An isoleucine in the last strand of ThiS, a sulfur carrier protein from Bacteroidota, lies at the middle of the site considered here. Other hydrophobic side chains surround it, with polar and charged groups farther out, and a 94-residue minibinder covers the patch with its first two helices. The structures and effects that follow come from a model that predicts structure, and none rests on a binding measurement.

The target sequence is: MHVIVNQQAMELPDSASVPDLLSALQINSIKGIALAVNDQIVRREHWNDFRFSSNDNILIIKATQGG

The binder starts as: MSLEVFRLLENFMSVVFAEAESDKDRDEAIAFFIKILKTISEEEKELFAKSTKLLSPKDKREFARLFIKMVKESKGEIEGFKKFLKLLEKKANQ

A model of the two together, with the target as the first chain:
């Protein structure tokens, strides 16, 4: 399944979950992360049930120390 | 918007997220960031990105905290961002 993550093309499993996305990005902690799909926030309480669709535009921001 | 501009803004938002105290603040910040990107001109996006690149790490953290405050006080209205951008540009050019 083709998606856009932070303006870059990425392949995910069909009906991928939020954990699948995090694994693909090699993110091992959910702390300090927010997710938007097609300009809509996906709140953390919905992550377990949310499934991505083909051509979703995904914005994911993770907390980091400024560099 | 170029990939370079997006990367600089993504980096700034990562600092905003590090300074934020709660996931609610992070959700509000990313929602407002999306609104900014859909609303402001390409020239304003470039100014925003270049200004964050010029800040010291200390000033970047300070402006990240100011961004969070602006999101809360402006109730998500773009007018608050225009003021923020002017302050950011002024600091970046010192």
């Amino acid at each position: 399944m083709h998606v856009i993550v932070n303006q870059q093309a990425m392949e995910l499993p069909d009906s991928a979950s939020v954990p699948d996305l995090l694994s693909a990005l090699q993110i091992n902690s959910i702390k300090g992360i927010a997710l938007a799909v097609n300009d809509q926030i996906v709140r953390r309480e919905h992550w377990n049930d949310f499934r991505f669709s083909s051509n979703d535009n995904i914005l994911i921001i993770k907390a980091t120390q400024g560099g | 918007m170029s990939l370079e501009v997006f990367r600089l803004l993504e980096n700034f938002m990562s600092v905003v997220f590090a300074e934020a105290e709660s996931d609610k603040d992070r959700d509000e910040a990313i929602a407002f960031f999306i609104k900014i990107l859909k609303t402001i001109s390409e020239e304003e996006k470039e100014l925003f990105a270049k200004s964050t690149k010029l800040l010291s790490p200390k000033d970047k953290r300070e402006f990240a905290r100011l961004f969070i405050k602006m999101v809360k006080e402006s109730k998500g209205e773009i007018e608050g961002f225009k003021k923020f951008l002017k302050l950011l540009e002024k600091k970046a050019n010192q």

Each mutant is made from the incumbent, the best design up to that point, and is compared with it. All mutations are in the binder.

## Mutant 1: Glu10Gln

Glu10, in helix 1, forms a hydrogen bond with the target's Asn6. Glu10Gln keeps the length of the side chain but exchanges its carboxylate for a neutral amide.

The mutant is predicted to bind more weakly and is set aside. Gln10 still rests against Asn6, but the hydrogen bond is gone. A charged carboxylate is the stronger acceptor, which probably makes it the better partner for the asparagine's amide.

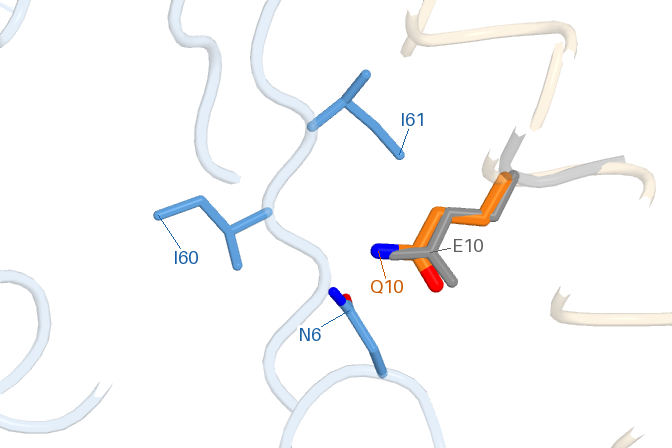
Glu10Gln is shown with the target's Asn6, Ile60 and Ile61, with the old side chain in gray, the new one in orange and target residues in blue. The close-ups each come from a single predicted structure, whose polar contacts are dashed; a bond that most other predictions lack is treated as absent in the text.

## Mutant 2: Ser14Leu

Ser14, further along helix 1, hydrogen-bonds to the backbone of the target's Lys62. It also lies against the target's Thr64, with which it shares a main-chain hydrogen bond. Ser14Leu substitutes a larger, nonpolar side chain.

By the model, this mutant is far less likely to bind, and Ser14 stays. The binder can no longer be placed on the target with confidence, so there are no new contacts to interpret. Leucine may leave a backbone polar group covered but without a hydrogen-bonding partner.

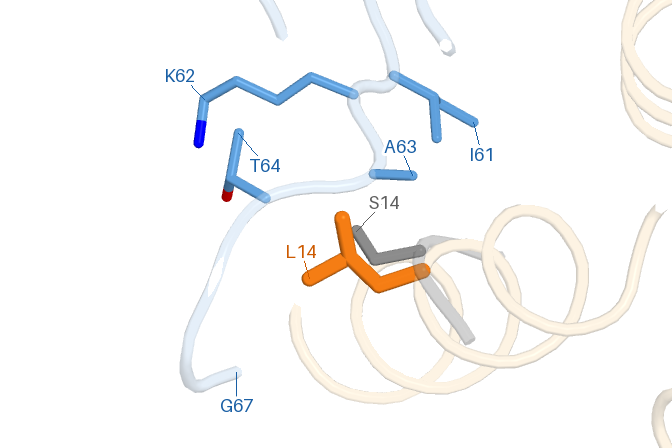
Ser14Leu is shown with the target's Ile61, Lys62, Ala63 and Thr64.

## Mutant 3: Phe17Tyr

The ring of Phe17, in helix 1, spans the target's Ile33, Ala34, Ile61, Lys62 and Ala63. Phe17Tyr adds a hydroxyl to its tip.

The mutation is predicted to be severely damaging and is rejected. Tyr17 hydrogen-bonds to the backbone of Ile33 and touches Gly32, Ile33, Ala34 and Ala63, but leaves Ile61 and Lys62. Elsewhere, the binder's Asp23 loses its salt bridge to the target's Arg44, Arg26 loses the target's Gly32, and Ile30 loses the target's Leu59. The binder's Leu3, Ala18 and Asp27 gain contacts with Gln8, Ala63 and Arg43 respectively, the last a salt bridge. Accommodating the hydroxyl seems to disturb more than the new bonds repay.

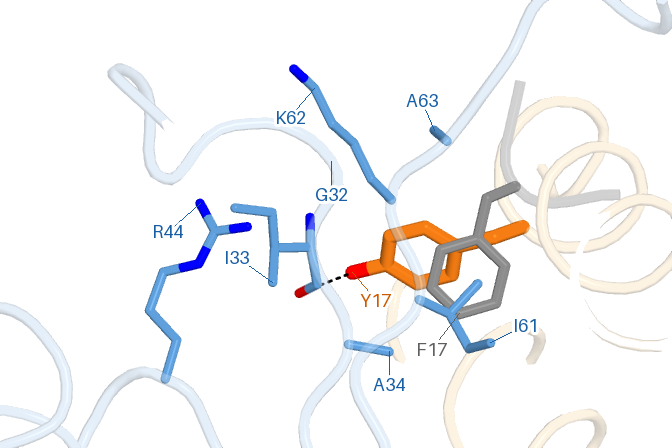
Phe17Tyr is shown with the target's Gly32, Ile33, Ala34, Arg44, Ile61, Lys62 and Ala63.

## Mutant 4: Ser14His

Ser14His places an imidazole ring where serine meets the target's Thr64 and bonds to the backbone of Lys62.

The model finds the mutation tolerated, with no clear gain, so the incumbent stands. His14 keeps the bond to Lys62, though not the contacts with Thr64. The binder's Arg7 gains a hydrogen bond to the backbone of the target's Asn6, Lys38 settles against the target's Asp39, and Phe17 loses the target's Ile33. Since histidine is bulky too, size alone cannot explain the leucine result. The ability to hydrogen-bond is the likelier requirement.

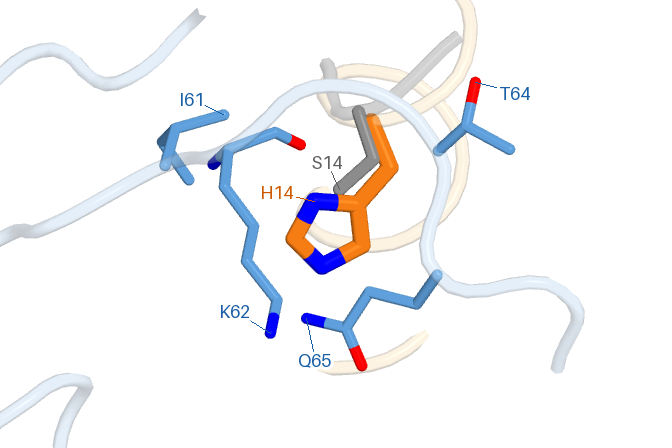
Ser14His is shown with the target's Ile61, Lys62, Thr64 and Gln65.

## Mutant 5: Arg26Trp

Arg26, in helix 2, lies against Gly32 in a loop of the target. Arg26Trp replaces a flexible, charged chain with a rigid aromatic one.

This mutation is expected to hurt, and it is dropped. Trp26 contacts the target's Ala63 instead, and the binder shifts. Its Glu10 moves from the target's Asn6 to Lys62, and its Met1 gains a backbone hydrogen bond with the target's Gln7. Meanwhile Phe6 and Met13 lose the target's Gln7 and Ile61, respectively. The indole may be unable to fit beside the loop without displacing helix 1.

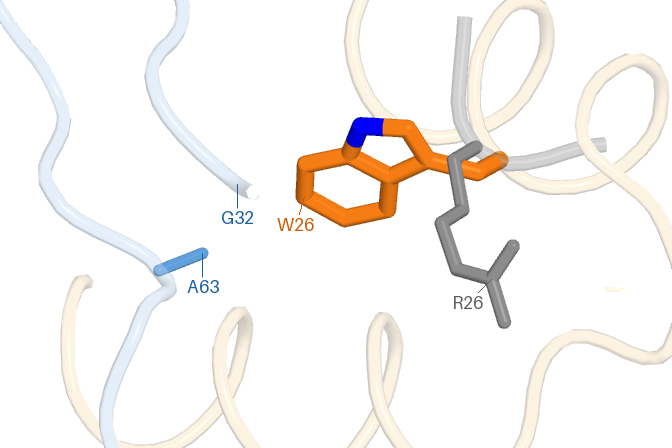
Arg26Trp is shown with the target's Gly32 and Ala63, with the old binder laid onto the new pose.

## Mutant 6: Arg7Lys

Arg7, early in helix 1, hydrogen-bonds to the target's Gln8. Arg7Lys preserves the positive charge on a shorter side chain.

Predicted binding is essentially unchanged, and arginine is retained. Lys7 only grazes Gln8, which suggests that the lost bond is worth little. Hydrogen bonds at the rim of an interface often are, because water can replace either partner.

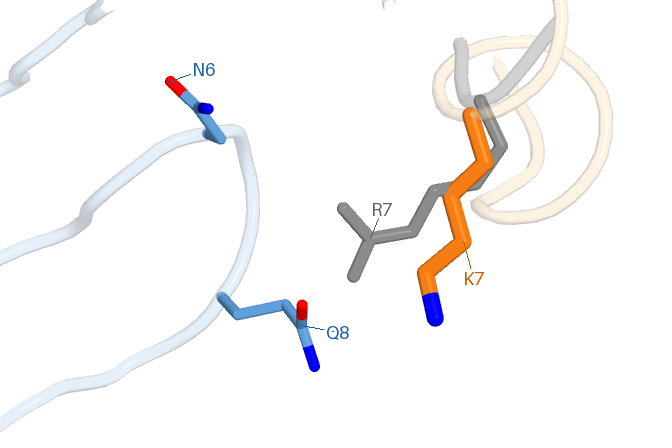
Arg7Lys is shown with the target's Asn6 and Gln8.

## Mutant 7: Ile30Asp

Ile30 projects from helix 2 among the target's Ala34, Ile41, Leu59 and Ile61. Ile30Asp introduces a short, negatively charged side chain.

The mutant is much less likely to bind, by the model, and is discarded. No reliable arrangement of the complex emerges. A carboxylate here would have to shed water with no polar side chain to receive it, and the loss of hydrophobic packing presumably adds to the cost.

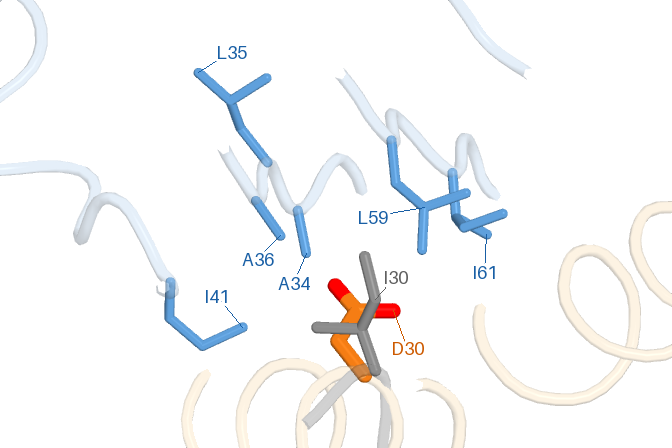
Ile30Asp, laid onto the earlier design's pose, is shown with the target's Ala34, Ile41, Leu59 and Ile61.

## Mutant 8: Arg7Gln

Arg7Gln removes the charge from the residue that hydrogen-bonds to the target's Gln8, while keeping it polar.

The mutation is predicted to be neutral, leaving the incumbent in place. Like lysine, Gln7 makes only marginal contact with the target's Gln8. Together the two mutants suggest that neither the bond nor the positive charge matters much here.

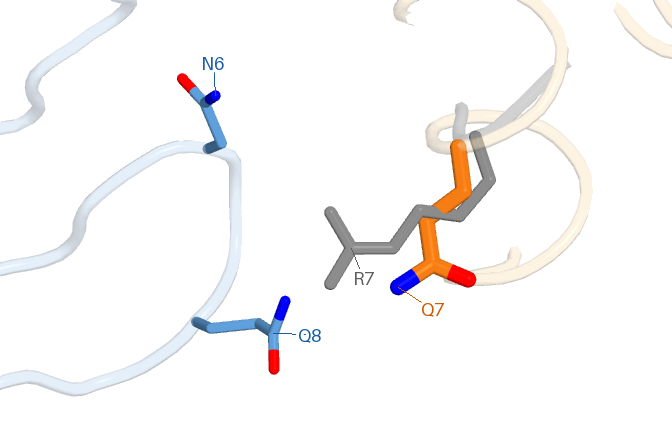
Arg7Gln is shown with the target's Asn6 and Gln8.

## Mutant 9: Met13Phe

Met13, in helix 1, rests on the target's Ile61. Met13Phe offers a stiffer, bulkier hydrophobic group.

The mutant is predicted to bind about as tightly as the incumbent and is not adopted. Phe13 scarcely reaches Ile61, while the binder's Ile30 gains contact with the target's Leu35 and Lys38 lies closer against the target's Asp39. These small losses and gains may cancel.

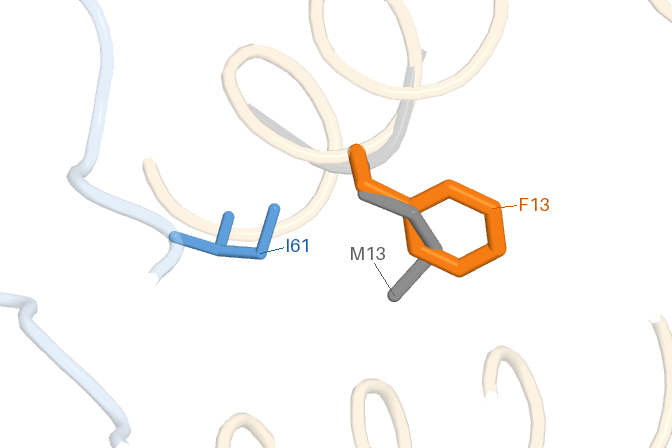
Met13Phe is shown with the target's Ile61.

## Mutant 10: Asp23Glu

Asp23, at the start of helix 2, forms a salt bridge with the target's Arg44. Asp23Glu lengthens it by one methylene group.

Weaker binding is predicted, so aspartate remains. Glu23 still makes the salt bridge, and the only contact lost is between the binder's Phe17 and the target's Ile33. That loss also occurs in the tolerated Ser14His, so the contacts do not explain the result well. The longer chain may simply pair with Arg44 less comfortably.

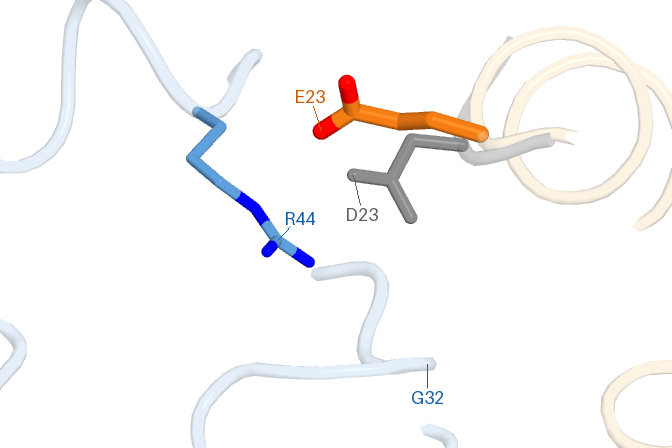
Asp23Glu is shown with the target's Gly32 and Arg44.

## Mutant 11: Val15Thr

Val15, in helix 1, just brushes Thr64 and Gly66 in the target's tail. Val15Thr exchanges a methyl for a hydroxyl with little change of shape.

The mutant is predicted to bind more tightly and becomes the incumbent. Thr15 makes only glancing contact with Thr64, and no new bond accounts for the gain. A polar group may suit this largely exposed position better than a hydrophobic one.

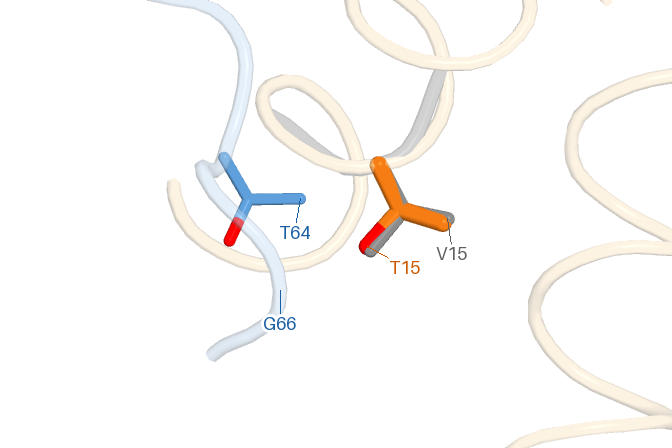
Val15Thr is shown with the target's Thr64 and Gly66.

## Mutant 12: Ile30Val

In the incumbent, which now carries Thr15, Ile30 contacts the target's Ala34, Leu59 and Ile61. Ile30Val shortens it by one carbon.

The mutation is expected to hurt a great deal, and isoleucine is kept. Val30 touches Ala34, Ile41 and Ile61 but does not reach Leu59. The smaller side chain probably leaves the hydrophobic patch underfilled. Taken with the aspartate mutant, this suggests that position 30 needs sufficient volume as well as nonpolar character.

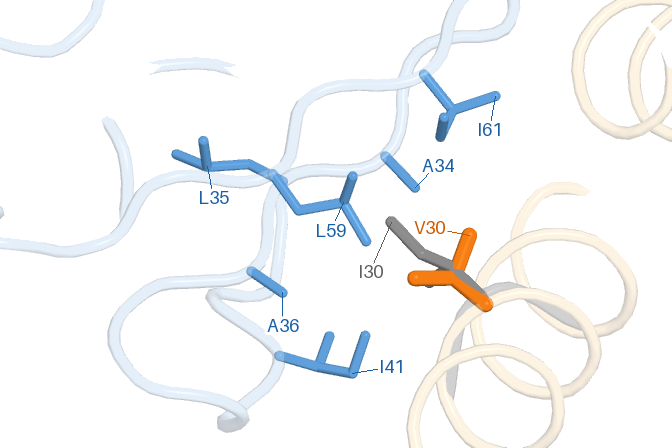
Ile30Val is shown with the target's Ala34, Ile41, Leu59 and Ile61.

## Mutant 13: Phe17Leu

Phe17Leu puts a smaller, aliphatic side chain in place of the ring that covers the target's Ile33, Ala34, Ile61, Lys62 and Ala63.

The mutation is predicted to be advantageous and joins Thr15 in a new incumbent. Leu17 confines itself to Ile61 and Ala63, and the neighboring Ala18 now meets Ala63 too. The binder's Ile30 loses the target's Leu59, so that contact alone is unlikely to explain the valine result. Leucine may let helix 1 sit more snugly, whereas tyrosine draws the side chain away from Ile61. Fit appears to matter more here than breadth of contact.

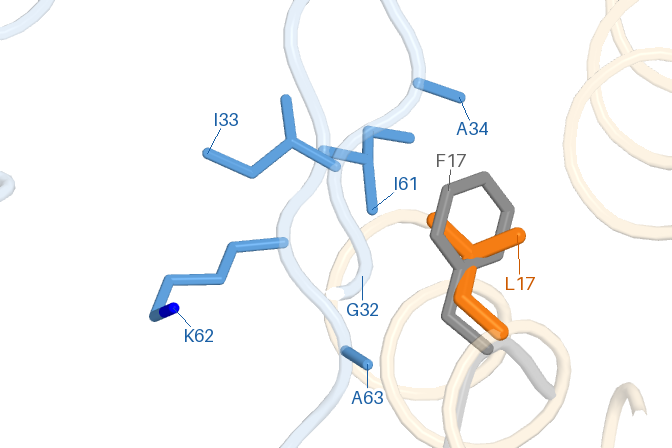
Phe17Leu is shown with the target's Ile33, Ala34, Ile61, Lys62 and Ala63.

## Mutant 14: Asp27Ile

Asp27, in helix 2, lies against the target's Ile41. Asp27Ile gives that hydrophobic residue a hydrophobic neighbor.

The model makes this mutant less likely to bind, and it is not carried forward. Ile27 still touches Ile41, and the binder's Phe33 gains the target's Ile61. However, the salt bridge from Asp23 to the target's Arg44 disappears, as do the contacts of Arg26 with Gly32 and of Ile30 with Ile61. The branched side chain may unseat helix 2, and it also removes a negative charge near the target's Arg43.

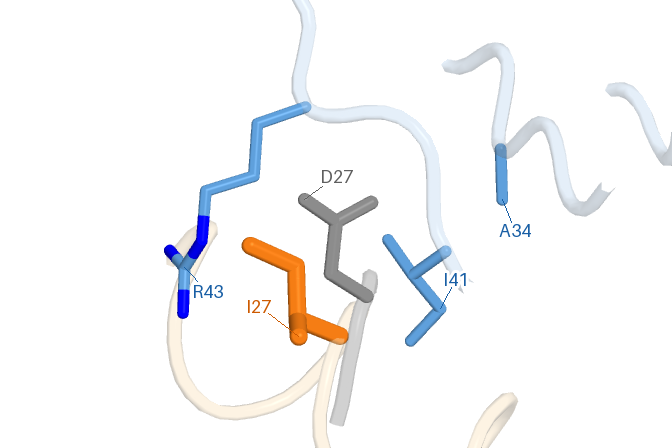
Asp27Ile is shown with the target's Ala34, Ile41 and Arg43.

## Mutant 15: Lys38Arg

Lys38, further along helix 2, rests against the target's Asp39 and forms a salt bridge with it. Lys38Arg supplies the same charge as a guanidinium group.

The exchange is predicted to be tolerated but brings no advantage, so lysine stays. Arg38 keeps the salt bridge without the close packing. Either basic residue seems adequate at this edge of the site.

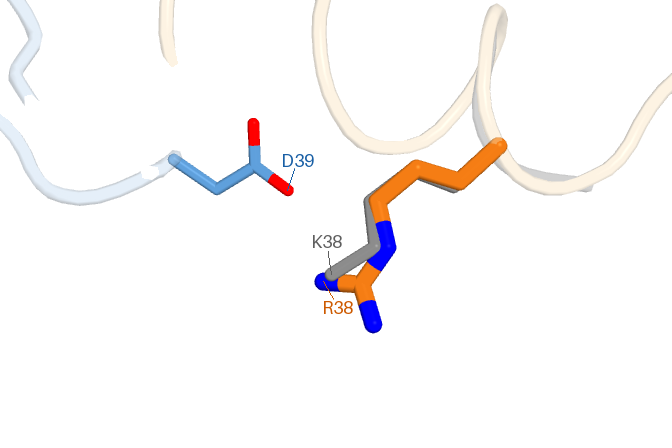
Lys38Arg is shown with the target's Asp39.

## Mutant 16: Asp27Arg

Asp27Arg reverses the charge of the helix 2 residue that touches the target's Ile41, and lengthens it considerably.

This mutant is predicted to bind more weakly, and the incumbent is unchanged. Arg27 contacts both Ile41 and the target's Arg43, bringing two positive charges close together. Repulsion is a likely contributor. Since isoleucine also does worse, the position probably benefits from a short, acidic side chain.

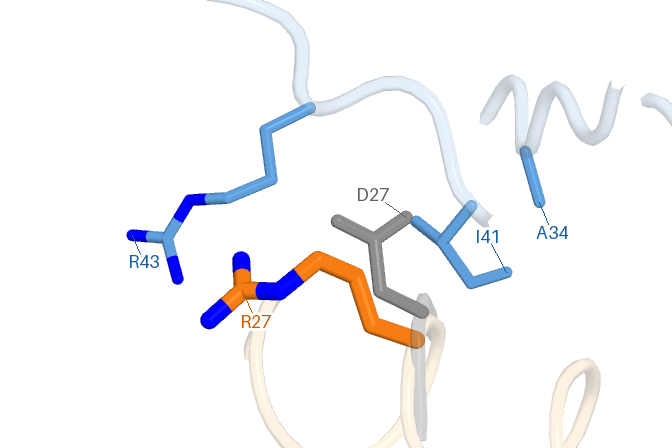
Asp27Arg is shown with the target's Ala34, Ile41 and Arg43.

## What the target favors

The best design carries Val15Thr and Phe17Leu. It is predicted to bind more tightly than the starting design, and its interface is modelled with confidence.

Its sequence is: MSLEVFRLLENFMSTVLAEAESDKDRDEAIAFFIKILKTISEEEKELFAKSTKLLSPKDKREFARLFIKMVKESKGEIEGFKKFLKLLEKKANQ

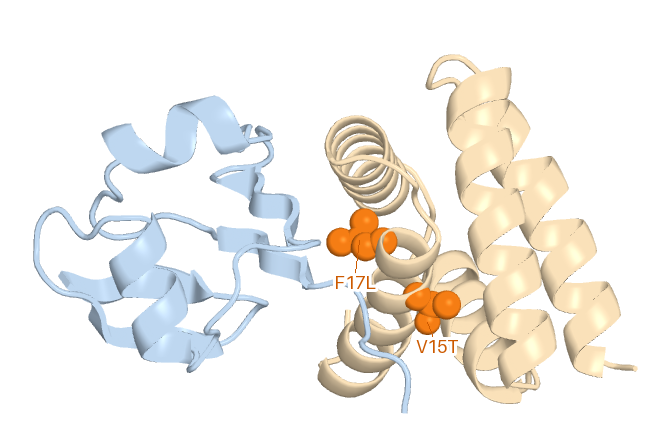
The final complex is shown with the target in pale blue, the binder in pale orange and the side chains of Thr15 and Leu17 as orange spheres.

The predictions favor closely fitted aliphatic side chains over the target's hydrophobic center: binder Ile30 against Ala34, Ile41 and Ile61, and binder Leu17 against Ile61 and Ala63. The binder's Phe6, Ala31 and Ile34 extend this surface toward the target's Leu59 and Ile41, although their importance is untested. Position 13 accepts methionine or phenylalanine.

Around the center, the model prefers specific polar partners. These are glutamate at binder position 10 for the target's Asn6, serine or histidine at 14 for the backbone of Lys62, and aspartates at 23 and 27 near Arg44 and Arg43. Threonine is preferred to valine at 15. The rim is more forgiving, with arginine, lysine or glutamine at 7 and either lysine or arginine at 38.

The changes to avoid, by these predictions, are above all a smaller or charged residue at binder position 30, tyrosine at 17 and leucine at 14. Lesser penalties follow from neutralizing Glu10, lengthening Asp23, placing tryptophan at 26, or making position 27 hydrophobic or positive.